# Substitutions in a minibinder against A-type ATP synthase subunit F

The target was subunit F of an archaeal A-type ATP synthase, part of the enzyme's central stalk.

Target sequence: MNQEKKKKIAVIGSQEFTLGFELAGISKTYNPENYADKIQELVKRDDLGILVTEQGDMEELPKRVRGQVESSVEPVVVTLSETAESERMQEKIKKAIGADIT

Starting minibinder, 77 residues: SIAEELEQLAKDGKVDEFAELLRKYVKKMTTREEYVALLSDILDALRKAPKGDGEPRKKIAEVAEKMLDEILEKLFQ

The predicted pose of the binder on its target:
Amino acid sequence: MNQEKKKKIAVIGSQEFTLGFELAGISKTYNPENYADKIQELVKRDDLGILVTEQGDMEELPKRVRGQVESSVEPVVVTLSETAESERMQEKIKKAIGADIT
Amino acid sequence: SIAEELEQLAKDGKVDEFAELLRKYVKKMTTREEYVALLSDILDALRKAPKGDGEPRKKIAEVAEKMLDEILEKLFQ
Repeated sequence: MNQEKKKKIAVIGSQEFTLGFELAGISKTYNPENYADKIQELVKRDDLGILVTEQGDMEELPKRVRGQVESSVEPVVVTLSETAESERMQEKIKKAIGADIT
Repeated sequence: SIAEELEQLAKDGKVDEFAELLRKYVKKMTTREEYVALLSDILDALRKAPKGDGEPRKKIAEVAEKMLDEILEKLFQ
């Protein structure tokens, strides 16, 4: 059986955002000048299992692009908030369920 | 809360407890939205882990990566 490709984790965002993931050993970090172009390219790759994004960057995307990115099945797009309180995980769960775009 | 528990265990370097808690939640979750929320919690904990770069942080990252792989298998099954 060809379980040949372990899907990889990619992170896109500011250098400050991606640095913590680099320190954790995630090498596919991207700090693009044209965020919308890059994220659209990344969601089309077949070697990524997870694409980590920052909430502020997602909010700046055109609605069509954001919807396209958020609907990606492979990679799964995980959006993190940079608010000072990461304790609002229940709100992230509520947003995922409340947005119910699946 | 799950997020608070994961973050605290990661900060304390309690690798085995972090892994056990993740395994329990992965077993309970059945929807894509639940899995995405758990992924978010795991990744956020990794990003906010204490700077004391050492063995516990690296082991927490290894456990998280394995659990992320397991979650991906469930999402794409």

The modelled site on the target spanned strands (including I9, I50, V52, V76, V78 and L80), a helical stretch from E16 to A24, and loops bearing K6, K7, I26, G49, V73 and E74. All structures and binding changes here were computed predictions, and none was checked by experiment.

Each trial was built on and compared with the current lead, initially the starting design, which could not be placed reliably on the target.

## Trial 1: S40D

Aspartate replaced S40 in binder helix 3, whose contacts were unknown. The variant underperformed in silico and was dropped. It too lacked a dependable pose, leaving no structural explanation.

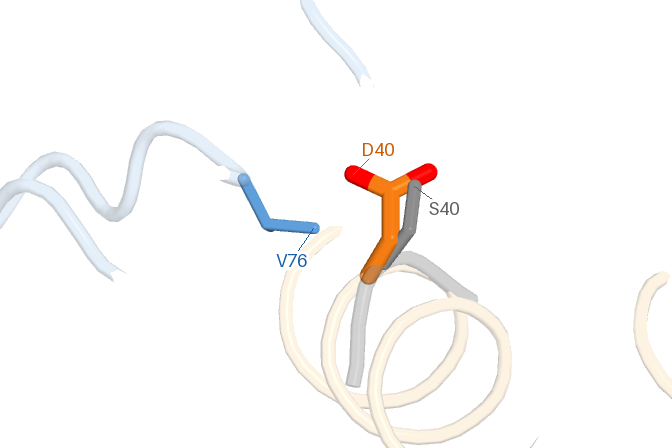
S40D near target V76, with the old side chain gray, the new one orange and target residues blue. In every panel, a dashed line is a polar contact in that particular model; a bond that most other predictions lack is treated as absent in the text.

## Trial 2: V36L

Binder V36, a turn earlier and also without assignable contacts, became leucine. This was predicted to weaken binding and was not kept. The larger aliphatic side chain left the binder's placement unresolved.

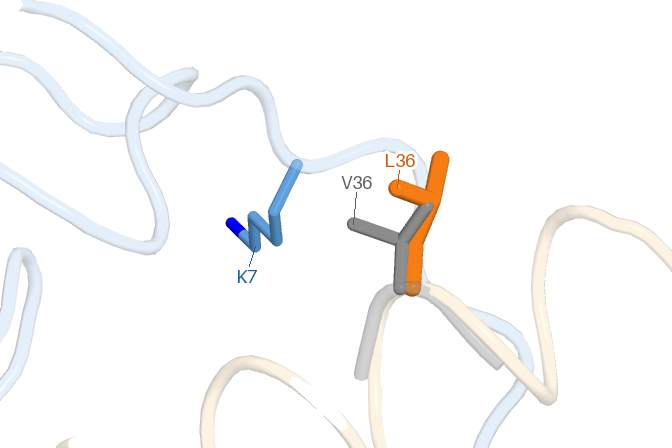
V36L with target K7.

## Trial 3: V36H and D69W

Histidine replaced binder V36, and tryptophan replaced D69 in helix 4; neither original residue had known partners. The pair came out behind in the prediction and was discarded. The pose stayed uncertain, and the two effects could not be separated.

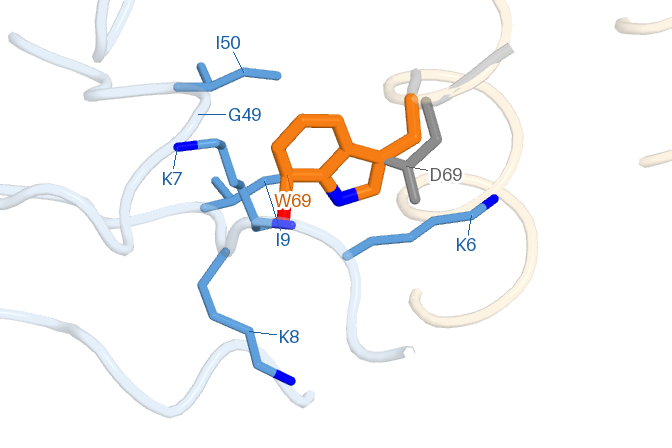
D69W with target K6 through I9, G49 and I50.

## Trial 4: S40D and D41S

These substitutions shifted a negative charge one place along binder helix 3, where contacts were still undefined. The result was a poorer predicted binder, again unreliably placed, so the starting design remained the current lead. Removing the neighbouring charge had not rescued S40D.

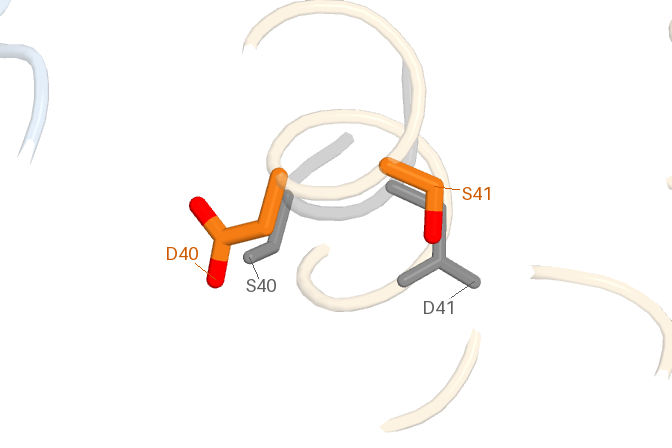
S40D and D41S on the binder, with no target residue near enough to draw.

## Trial 5: F76Y

Binder F76, near the end of helix 4 and without established contacts, became tyrosine. The substitution was predicted to strengthen binding, and the variant became the current lead.

A defined pose emerged, with Y76 against target K7, G49 and E74 and hydrogen-bonded to the G49 backbone. Tyrosine adds only a hydroxyl, which probably helped locate the ring by pairing with exposed loop backbone.

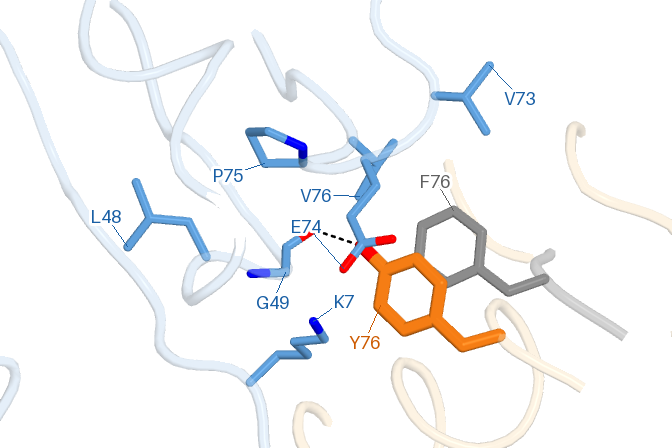
F76Y among target K7, L48, G49 and V73 through V76.

## Trial 6: E65L

Leucine replaced E65 in binder helix 4, which had only grazed target A24, G25 and I26. The variant outperformed the current lead by a wide margin in silico and took its place.

L65 rested against target G25 and I26. Burying a carboxylate without a partner is costly, so a nonpolar side chain probably suited this uncharged patch much better.

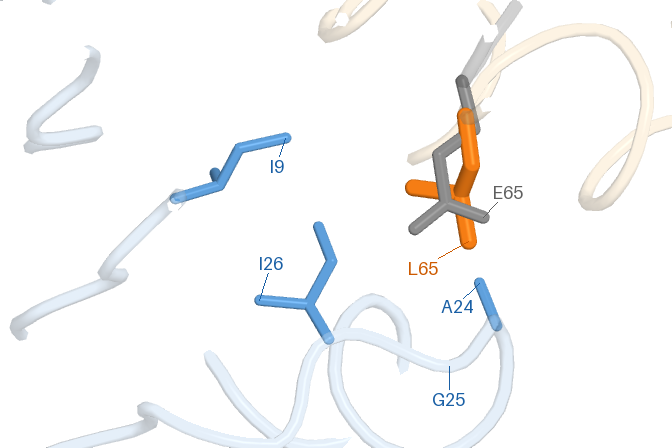
E65L with target I9, A24, G25 and I26.

## Trial 7: D12E, D44S, K51L and L72M

Four binder residues changed together. D12 in helix 1 had no lasting contact, D44 and K51 in helix 3 brushed target L80 and G20 respectively, and L72 in helix 4 lay against target G49 and I50. The combination was predicted to boost binding, and all four substitutions were carried forward.

L51 now met target L23 and A24, while M72 added target K7 and I9. E12 and S44 gained nothing, and binder R47 lost its packing against target L80. Wider nonpolar coverage by leucine and the flexible methionine was a plausible cause, although no substitution was isolated.

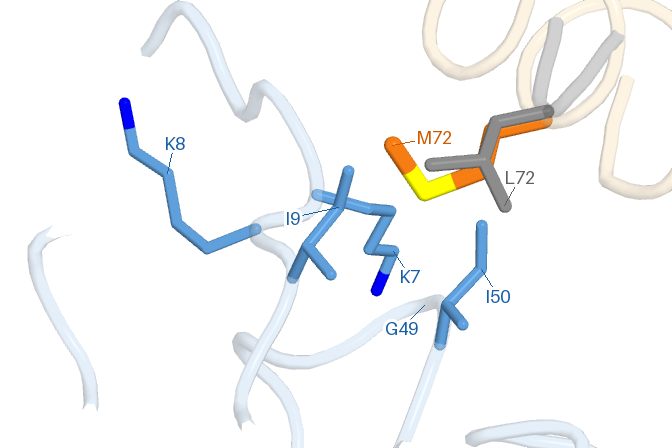
L72M with target K7, K8, I9, G49 and I50.

## Trial 8: R32M and Y76R

Binder R32 in helix 3 became methionine, and Y76 became arginine. R32 had leaned on target V73 and hydrogen-bonded to its backbone. Y76 had sat against target G49 and E74, bonding to the backbone of G49, V73 and V76. The variant was a far poorer predicted binder and was set aside.

No reliable pose remained. Removing both anchors near target V73 may have unseated the binder, though their shares in the loss were unknown.

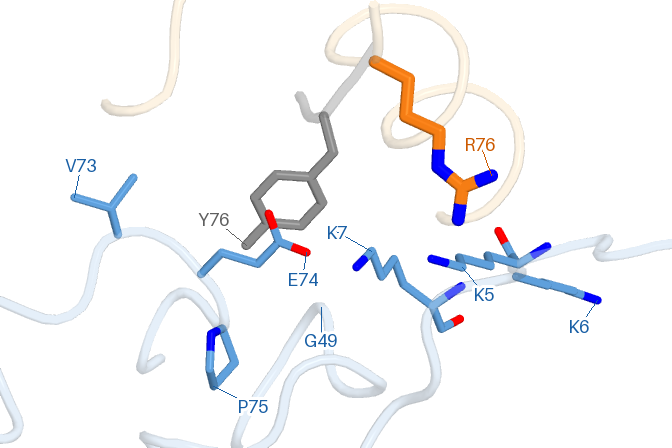
Y76R with target K5 through K7, G49 and V73 through P75.

## Trial 9: Y76L

Binder Y76, with its hydrogen bonds to the target backbone, was changed alone to leucine. Predicted binding weakened, and tyrosine stayed.

L76 touched target K7 and E74, but its side chain could not form hydrogen bonds. Together with the earlier phenylalanine, this suggested that nonpolar bulk could not replace a well-placed hydroxyl.

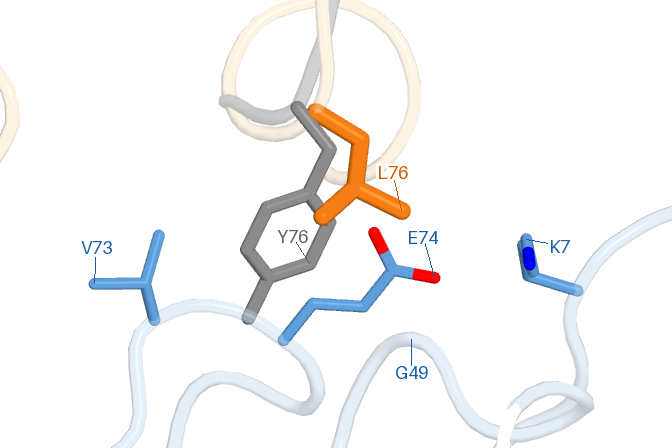
Y76L with target K7, G49, V73 and E74.

## Trial 10: L75A

L75 in binder helix 4, in marginal contact with target V76, was shortened to alanine. The variant came out far behind in the prediction and was dropped.

A75 had no persistent target contact, while binder R47 gained a salt bridge to target E54. These contacts did not explain so large a loss. Leucine may have supported the binder's own helix packing beside Y76.

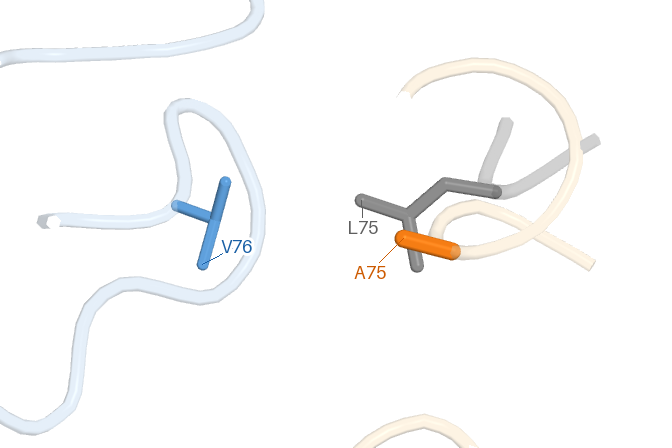
L75A with target V76.

## Trial 11: E73D

Aspartate replaced E73 in binder helix 4, which had no regular partner on the target. Predicted binding was essentially unchanged, and the current lead stood. D73 also stayed free of the target, consistent with a position tolerant of a shorter acid.

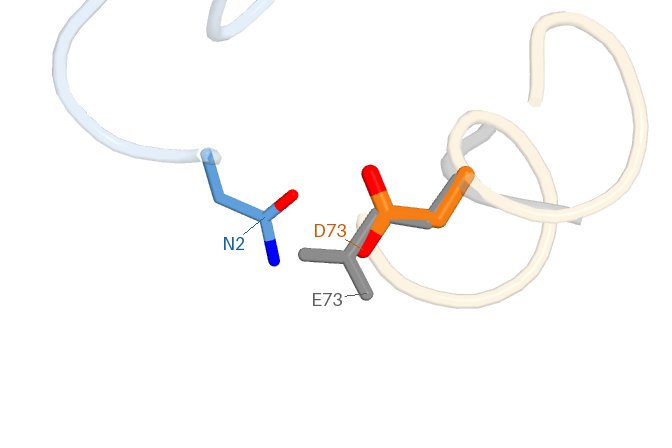
E73D with target N2.

## Trial 12: L39F

L39 in binder helix 3, seated against target I50 and V78, became phenylalanine. The variant drew level in silico and was not adopted.

F39 kept those contacts and added target V76, and binder R47 formed a salt bridge with target E54. The hydrophobic strand surface apparently accommodated a ring but was already adequately covered by leucine.

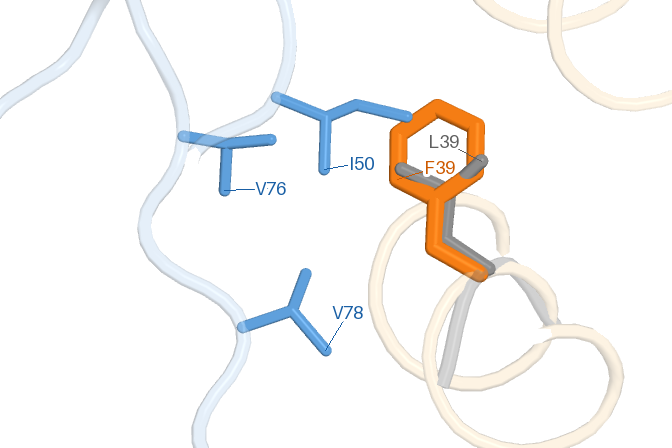
L39F with target I50, V76 and V78.

## Trial 13: R47K and D69Q

Lysine replaced R47 in binder helix 3, which had lain against target F17 and F21. Glutamine replaced binder D69, then without a stable contact. The prediction hardly moved, and neither was retained.

K47 kept both aromatic partners, reached target L80 and E82, and formed a salt bridge with E82. Q69 met target K6, and binder M72 added target K8. The cost of desolvating polar groups may have offset these gains, or the substitutions may have cancelled out.

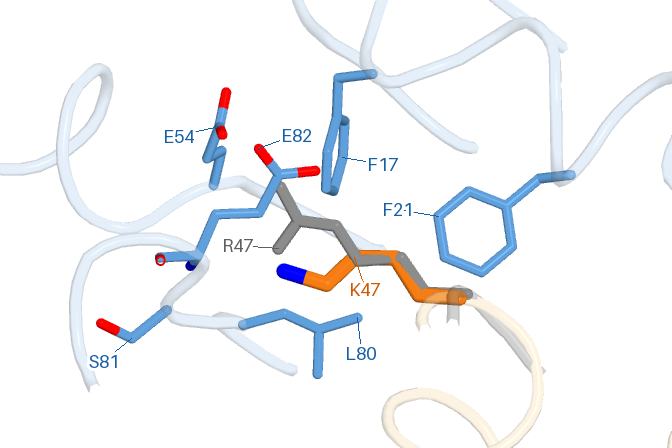
R47K with target F17, F21, E54 and L80 through E82.

## Trial 14: S44F

Binder S44, which had only skimmed target L80, became phenylalanine. The variant was a comparable predicted binder, so serine stayed.

F44 reached target T83 and A84, and binder R47 again paired with target E54. Position 44 probably lay at the rim, where extra bulk fitted but contributed little.

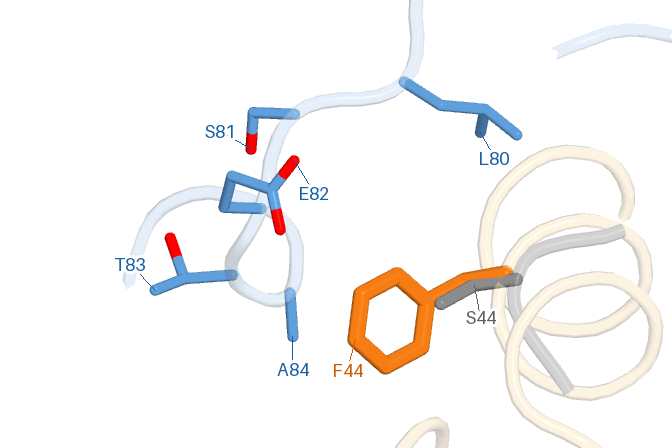
S44F with target L80 through A84.

## Trial 15: R32M and M72K

Methionine replaced binder R32, the partner of target V73. Lysine replaced binder M72, which had nestled among target K7, I9, G49 and I50. The pair was predicted to diminish binding sharply and was rejected.

The binder could no longer be placed with confidence. A positive charge beside the target's isoleucines and K7 was plausibly unfavourable. However, R32M had also been present when the pose was lost in trial 8, so M72K could not be blamed alone.

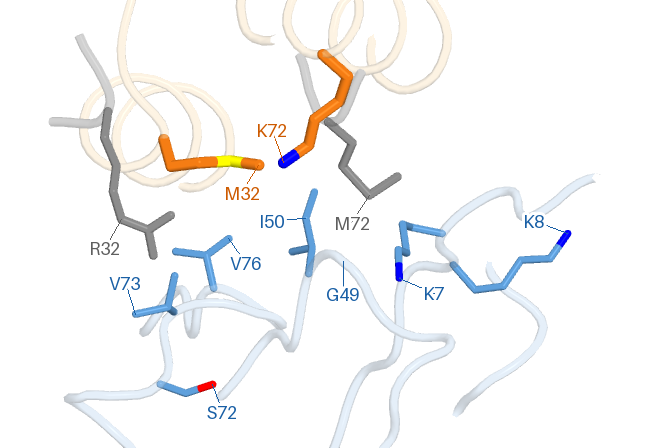
M72K and R32M with target K7, K8, G49, I50, S72, V73 and V76.

## Trial 16: L46I

L46 in binder helix 3, touching target F21 and A24, became isoleucine. The two designs performed about equally in silico, and leucine was kept. I46 contacted only F21, suggesting some tolerance for hydrophobic shape here.

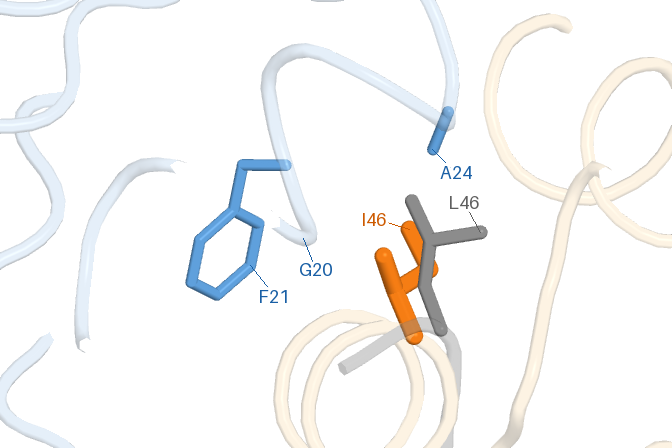
L46I with target G20, F21 and A24.

## Trial 17: L38F and P50A

Phenylalanine replaced L38 and alanine replaced P50 in binder helix 3; neither original residue had consistently touched the target. The variant came out ahead in the prediction and became the current lead.

F38 remained off the interface, while A50 settled against target G20. Binder R47 gained a hydrogen bond to the target E16 backbone, although binder L43 and L65 lost contact with target L80 and G25 respectively. Removing proline may have relaxed the helix and let a small methyl group approach the glycine, but an internal contribution from F38 remained possible.

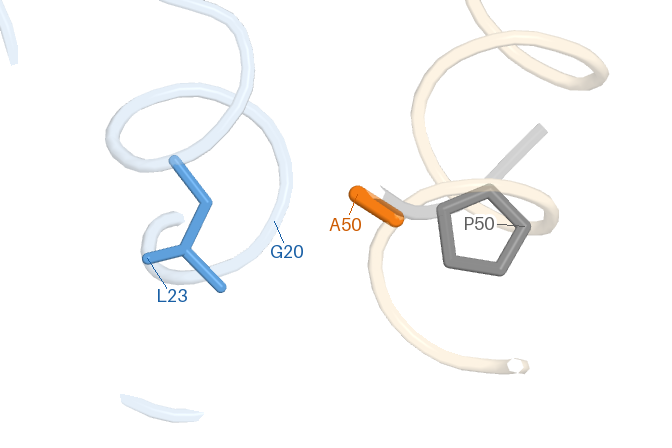
P50A with target G20 and L23.

## Trial 18: L43M, L65R, L68V and L75V

Four binder leucines were replaced. L43 in helix 3 had covered target F21, V52 and V78. In helix 4, L65 had met target I26, L68 had met I9, and L75 had grazed V76. The variant underperformed heavily in silico and was discarded.

M43 traded target V78 for L80, and R65 exchanged its packing for hydrogen bonds to the target A24 and G25 backbone. V68 kept target I9, while V75 made no lasting contact. Binder R32 lost its packing on target V73 and V76, although binder L46, A50 and Y76 gained contacts. A charge at 65 and a shorter side chain at 75 were plausible liabilities given trials 6 and 10, but neither was isolated here.

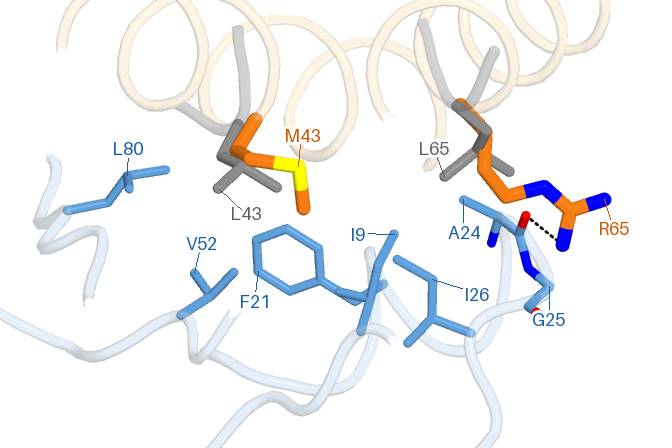
L43M and L65R with target I9, F21, A24 through I26, V52 and L80.

## The final design

The best design came from trial 17 and carried D12E, L38F, D44S, P50A, K51L, E65L, L72M and F76Y. It was a far better predicted binder than the start, with a confidently modelled interface.

Final sequence: SIAEELEQLAKEGKVDEFAELLRKYVKKMTTREEYVAFLSDILSALRKAALGDGEPRKKIAEVALKMLDEIMEKLYQ

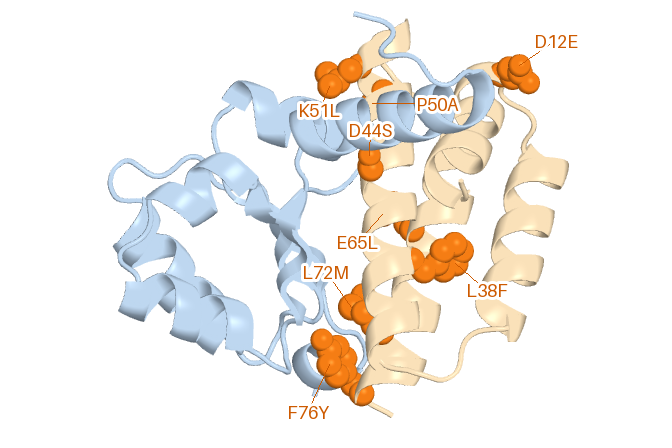
The final complex, with the target pale blue, the binder pale orange and side chains that differ from the start as orange spheres.

## What the target wanted from a binder

The predictions favoured a hydrophobic face on binder helices 3 and 4. V36, L39, L43, L68 and M72 covered the target's strands, while L46, P56 and A61 gathered around target A24. Leucine at 65, beside target I26, was strongly preferred to glutamate. Small A50 and nonpolar L51 sat over target G20, though they, like M72, arrived only in combinations.

The favoured polar anchors mostly engaged target backbone: binder Y76 at G49, V73 and V76, binder R32 at V73, and binder R47 at E16 and F17. Tyrosine at 76 had the clearest support, beating both phenylalanine and leucine. Binder D69 also formed a salt bridge with target K6 in the final model.

The predictions argued against shortening binder L75, losing the Y76 hydroxyl, or placing charge in the hydrophobic face. Replacing R32 also looked risky, though it was never tested alone. Larger rings at binder positions 39 and 44 added contacts without improving predicted binding.